# A helical minibinder against a Mannheimia haemolytica plasmid stabilisation protein

The starting design was a 63-residue minibinder that laid its second helix across the target, the plasmid stabilisation system protein of Mannheimia haemolytica. All structures and binding changes here were computed with a model, and none was measured.

Target sequence: MPKKLHNIYYTEEALIDLENIAISVSEFTGYASSGIRILEELENSINNLAIFPTMGVKGAIINTRELYHNGYRIVCEVKENEISIITIVHCSRLYP

Starting binder: MKEAEEEDDDDEEERLKLQELIQSLKKLAENSDDPEENMAILKEIVKVWRELLRRRIRKAEED

Folding the sequences together gives this model.
């Protein structure tokens, strides 16, 4: 029986969020490596959803789940074979 | 005819090139102490990373 894997898709909003987070972190620290590291950590956390799609908690918006990493809230929608990454926001920001 | 039939085959090759480019840019950023150079490298990484993530992996067409 084949292993159950979910395909990960990023919405345009989520892609923009990742860009803004990386740039902001790098500007705050003064180092590009800080922005690279947070991108890698967020991507790794998201990729774990392909293996464990029920990670995290029920989201504030119906049919979403939220995974938390390093002060960021990763909001996704989980379906049978897909996970759509809707947005990624720092926990200090309002959400929804 | 299908010049870019499936797209997915061409996409996978391009994804691998993008992944290699990201790794090279990461090494460049790790070795750079110039703030202006670092920010330029990061912006390039983010641009490539966005394109990589936009390209989904299609598992194929087996039944």
């Amino acid at each position: 029986m084949p292993k159950k894997l979910h395909n990960i898709y990023y919405t345009e909003e989520a892609l923009i969020d990742l860009e803004n987070i990386a740039i902001s972190v790098s500007e705050f620290t003064g180092y590009a490596s800080s922005g690279i590291r947070i991108l890698e950590e967020l991507e790794n956390s998201i990729n774990n959803l392909a293996i464990f799609p029920t990670m995290g908690v029920k989201g504030a918006i119906i049919n979403t789940r939220e995974l938390y990493h390093n002060g960021y809230r990763i909001v996704c929608e989980v379906k049978e074979n897909e996970i759509s990454i809707i947005t990624i926001v720092h926990c200090s920001r309002l959400y929804p | 005819m299908k010049e870019a039939e499936e797209e997915d085959d061409d996409d996978e090759e391009e994804r691998l090139k993008l992944q290699e480019l990201i790794q090279s840019l990461k090494k460049l950023a790790e070795n750079s102490d110039d703030p202006e150079e670092n920010m330029a490298i990061l912006k390039e990484i983010v641009k490539v990373w966005r394109e990589l993530l936009r390209r989904r992996i299609r598992k194929a067409e087996e039944d």

Early in that helix, binder M39, L42, I45 and V46 rested on a surface formed by target E19, I23, S26, E27 and I36. In the middle, binder W49 lay against target L39, E40 and E43, and binder L53 against target Y10 and L15. Binder R50 formed salt bridges with target E12 and E19, and binder R54 with target E12. From the first helix, K26 reached target I36 and E40.

Each trial mutated the best design so far, called the reference, and was compared with it.

## The central patch and its surroundings

Trial 1 made L53V, which was predicted to weaken binding. Leucine had rested on target Y10 and L15, and valine may be too short to cover them as well. The mutant could not be placed reliably on the target, so this remains a guess.

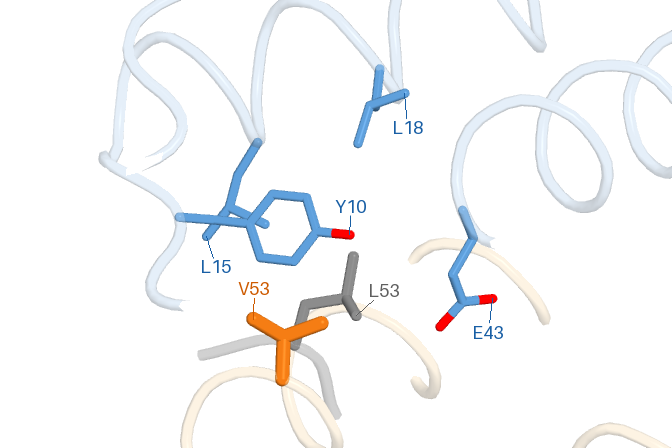
L53V near target Y10, L15, L18 and E43, with the old side chain gray, the new one orange and target residues blue. Throughout, dashed lines are the polar contacts of just the one model drawn; the description keeps to bonds found in a majority of the models.

In trial 2, A29P was predicted to be neutral. Alanine in the first helix had only grazed target A32. Proline sat against it more fully, but the extra contact brought no evident advantage, and the starting design remained the reference.

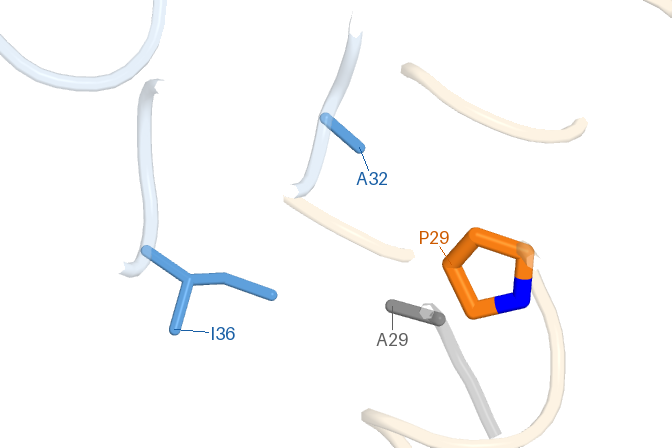
A29P beside target A32 and I36.

Trial 3 combined W49F and I57N, and the design was predicted to bind better. Phenylalanine stayed against target L39 and E43, giving up tryptophan's contact with E40 and hydrogen bond to E43. Where isoleucine had merely brushed target N7, asparagine lay on target Y9 and Y10 and hydrogen-bonded to the Y10 backbone. A side-chain amide suits the exposed backbone of a strand, though neither mutation was tested alone.

Elsewhere, binder R56 gained contact with target I8 and a hydrogen bond to N47, binder A60 met target N7, and binder R50 lost its salt bridge to target E12. This design became the reference.

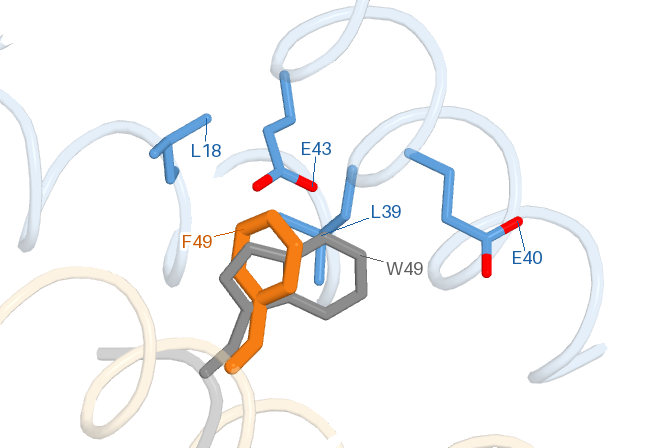
W49F among target L18, L39, E40 and E43.

The pairing of L52I with L53Q in trial 4 was computed to be unfavorable. Binder position 52 had no lasting target contact in either form. Glutamine still reached target Y10 and L15, but its polar amide may suit that greasy surface poorly. Binder F49 gained target L18 and binder R50 regained target E12, while binder R56, N57 and A60 lost interactions with target N47, Y10 and N7, respectively.

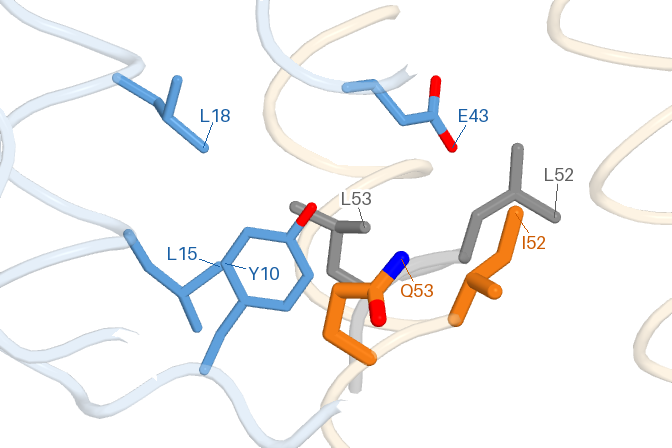
L53Q and L52I, with target Y10, L15, L18 and E43.

Trial 5, L53I with R56M, left predicted binding about the same. Isoleucine preserved the hydrophobic contact with target Y10 and L15. Methionine gave up arginine's contacts with target I8 and N47, suggesting that these mattered little or were offset, perhaps by binder F49 reaching target L18. Neither mutation was kept.

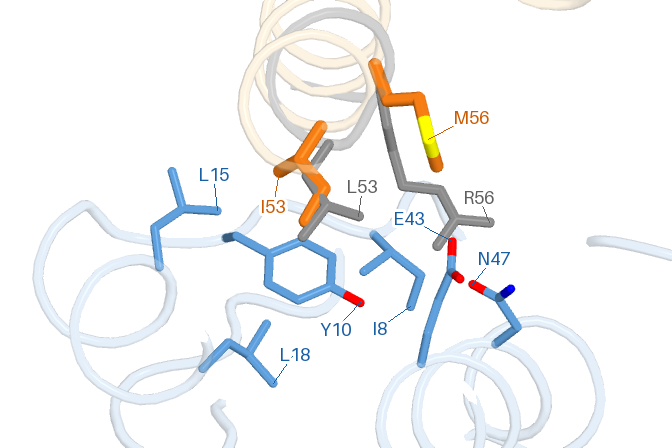
L53I and R56M, with target I8, Y10, L15 and N47.

## The target's strands and acidic side chains

E61R, in trial 6, was predicted to boost binding. Glutamate had leaned on target Y9; arginine did so too and added a salt bridge with target E82. Offering that acid a positive partner apparently outweighed the closeness of the like-charged target K79. The mutation joined the reference.

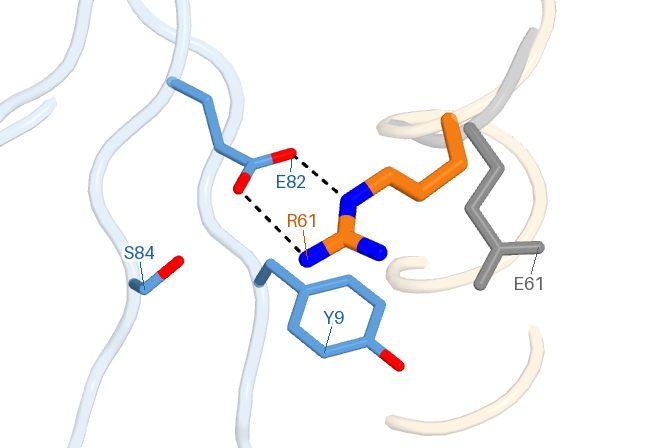
E61R beside target Y9, E82 and S84.

Trial 7 introduced R54E and N57D, which were predicted to diminish binding sharply. In the reference, binder R54 only skimmed target L15, while binder N57 hydrogen-bonded to the backbone of target Y10. The mutant had no dependable pose to inspect. Plausibly, the added negative charge was repelled by this acidic face, and aspartate also cannot donate a hydrogen bond as asparagine can.

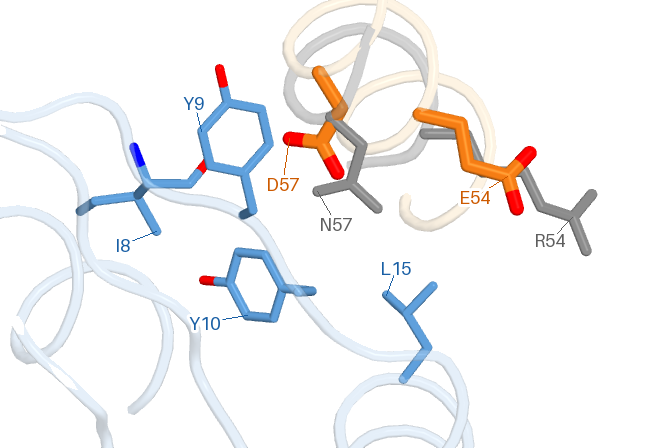
N57D and R54E, with target I8, Y9, Y10 and L15.

With F49R and R61Y, the design in trial 8 was predicted to bind far worse. Arginine at 49 still touched target L39 and formed a salt bridge with E43, but put a charge where an aromatic ring had been. Tyrosine at 61 lost hold of target Y9 and E82, and binder A60 left target N7. Either mutation could have been responsible.

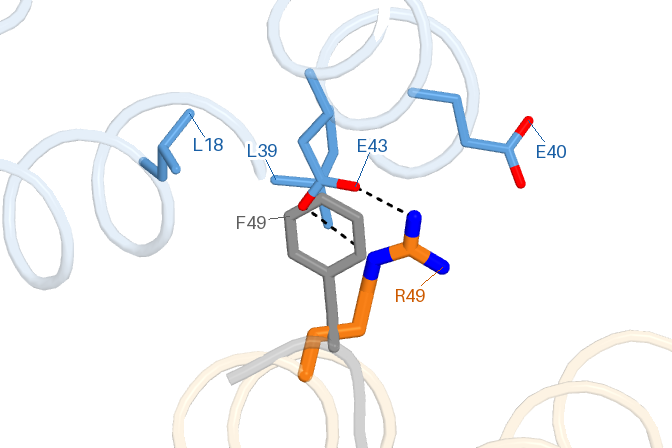
F49R among target L18, L39, E40 and E43.

In trial 9, R50V and A60G together were computed to be favorable. Valine traded arginine's salt bridge with target E19 for packing against L15 and E19. Glycine lost most of alanine's contact with target N7 and Y9. Meanwhile, binder M39, K43 and R54 settled against target S26, I23 and L15, respectively. A closer fit along the helix may explain the gain, though the credit cannot be divided. Both mutations were carried forward.

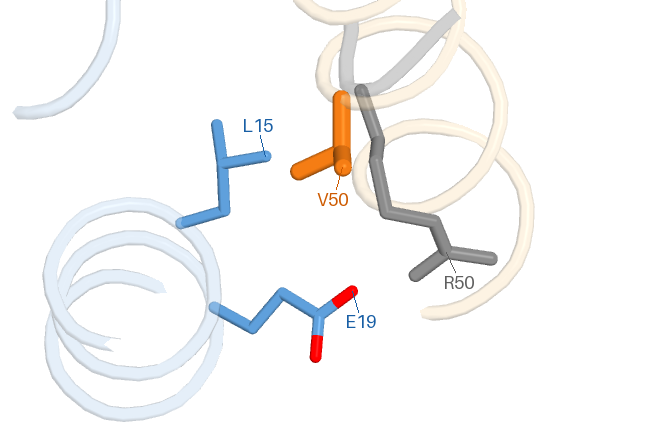
R50V against target L15 and E19.

Trial 10 paired R56N with R61F and was predicted to be deleterious. Neither new side chain held on to the target, so the hydrogen bond to target N47, the packing on Y9 and the salt bridge with E82 all disappeared. Since replacing binder R56 had been tolerated in trial 5, position 61 was the likelier cause.

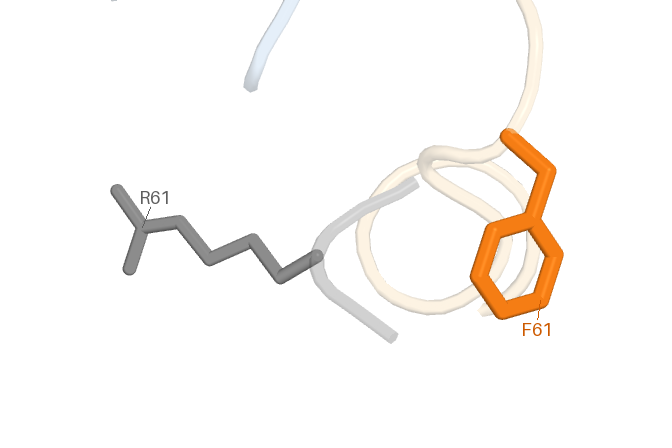
R61F, with the old binder laid onto the new pose and no target residue near enough to draw.

## The binder's first helix and the central patch

Trial 11 placed L18Y in the binder's first helix, and this was predicted to weaken binding. Neither leucine nor tyrosine made a persistent contact with the target, so the contacts do not explain the result.

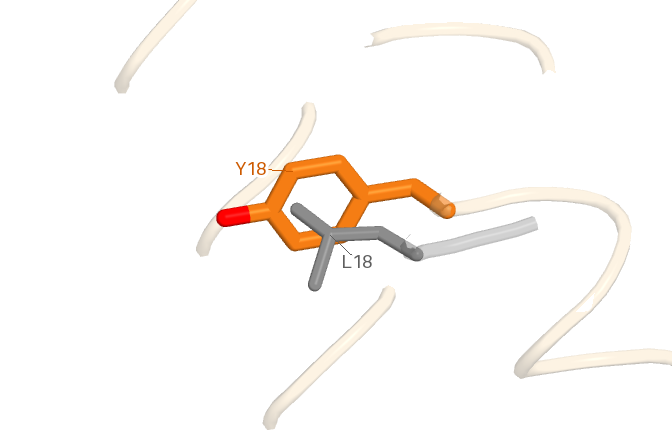
Binder L18Y, with no target residue close enough to show.

On its own in trial 12, L53I was predicted to be neutral. Isoleucine again covered target Y10 and L15, while binder L42 gained target I23 and binder N57 lost its packing on target Y10. The site seemed to accept either branching pattern in a hydrophobic residue of this size. The reference kept leucine.

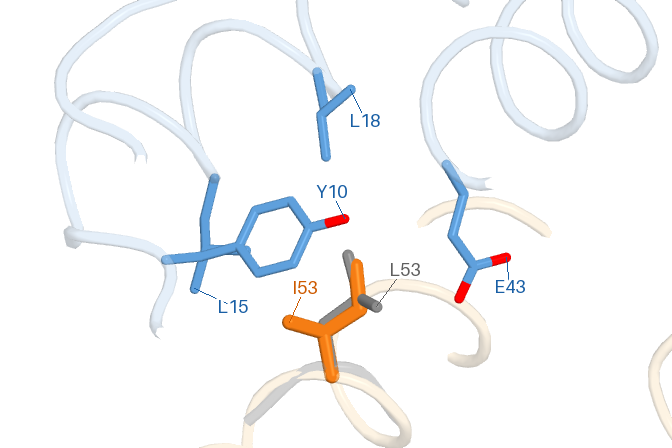
L53I beside target Y10, L15, L18 and E43.

F49L and L53V, made together in trial 13, were computed to be strongly unfavorable. Leucine at 49 retained target L39 but no longer reached E43, while valine still touched target Y10 and L15. Binder K26 also lost target I36, although binder L42 gained target S26 and I36. Shrinking neighboring central side chains probably left the patch less well filled, even though most of their partners stayed within reach.

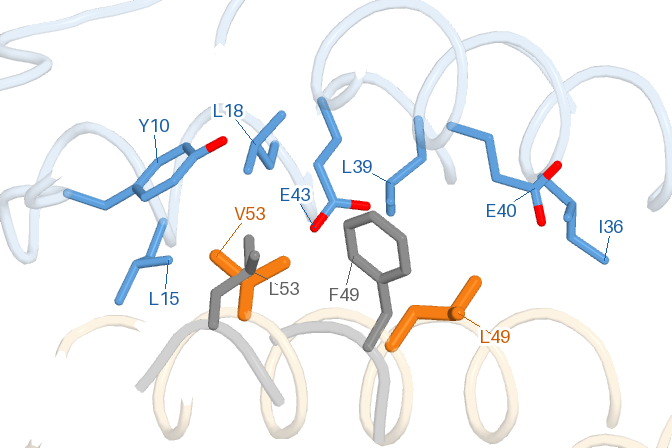
L53V and F49L, with target Y10, L15, L39 and E43.

## Along the second helix, from end to end

Trial 14 made N38E and K43N, with little predicted effect on binding. Glutamate turned a glancing contact with target A32 into packing and a backbone hydrogen bond. Asparagine at 43, however, hardly reached target I23, where lysine had rested, and binder M39 lost target E27. The gains and losses may have cancelled, and the reference stood.

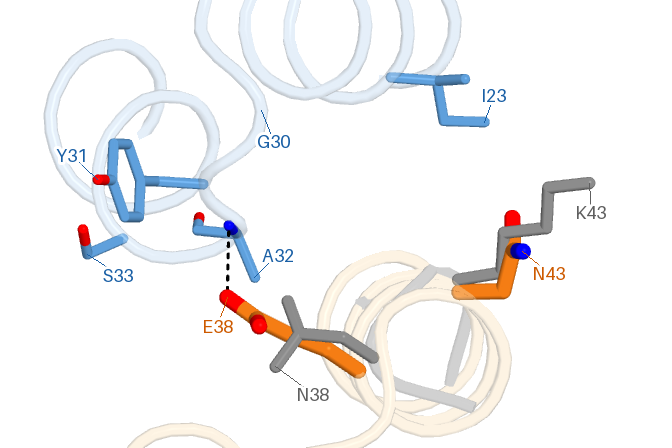
N38E and K43N near target I23, G30, Y31, A32 and S33.

In trial 15, F49R with D63Q was predicted to weaken binding greatly. The binder's terminal residue 63 had no stable target contact before or after, which points to position 49. There, arginine touched target L39 and formed salt bridges with E40 and E43. As in trial 8, charge pairing seemed a poor substitute for the ring, perhaps because partly burying a charge costs it favorable contact with water.

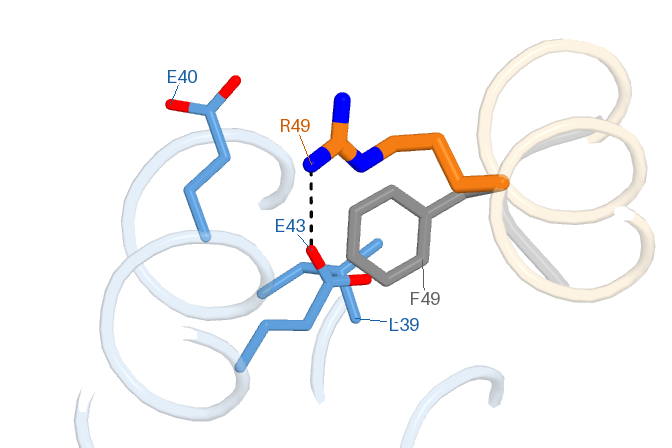
F49R beside target L39, E40 and E43.

Trial 16 combined R56H and R61F, and the design was predicted to bind worse. Histidine lost the hydrogen bond to target N47 and only brushed I8. Phenylalanine gave up target Y9 and E82 for a faint contact with N7. This echoed trial 10 and again fitted a preference for positive charge at binder position 61.

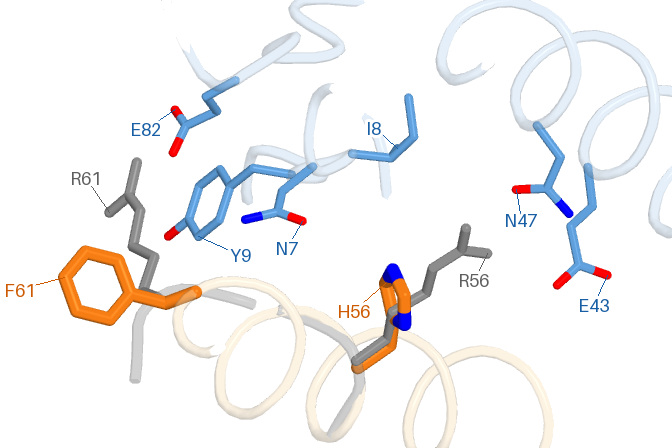
R61F and R56H, with target N7, I8, Y9, N47 and E82.

## The whole interface

The best design overall came from trial 9 and carried W49F, R50V, I57N, A60G and E61R. It was predicted to bind far better than the start, with a confidently modelled interface.

Final binder: MKEAEEEDDDDEEERLKLQELIQSLKKLAENSDDPEENMAILKEIVKVFVELLRRRNRKGRED

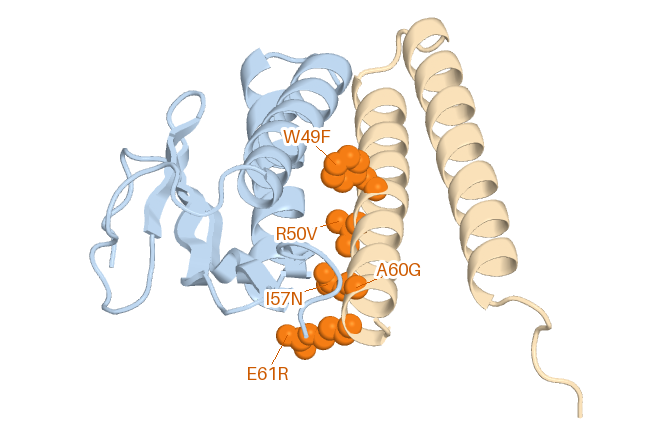
The final complex, with the target pale blue, the binder pale orange and side chains that differ from the start as orange spheres.

The predictions favor a hydrophobic center on the binder: phenylalanine at 49 against target L39 and E43, and leucine or isoleucine at 53 against target Y10 and L15. Toward the target's strands, they favor asparagine at 57 for the backbone of target Y10 and arginine at 61 for target E82. Valine at 50 fitted against target L15 and E19. Among the mutations kept, only E61R was isolated; the others were favored in pairs. Binder K26, M39, L42, K43, I45 and V46 supplied the remaining helical contacts, along with R54 at target E12 and the apparently replaceable R56 at target N47.

The predictions argue against arginine at 49, even with acids nearby, and against valine at 53, especially alongside leucine at 49. On the evidence of paired mutations, they also disfavor glutamine at 53, acidic residues at 54 and 57 together, and an aromatic ring in place of arginine at 61.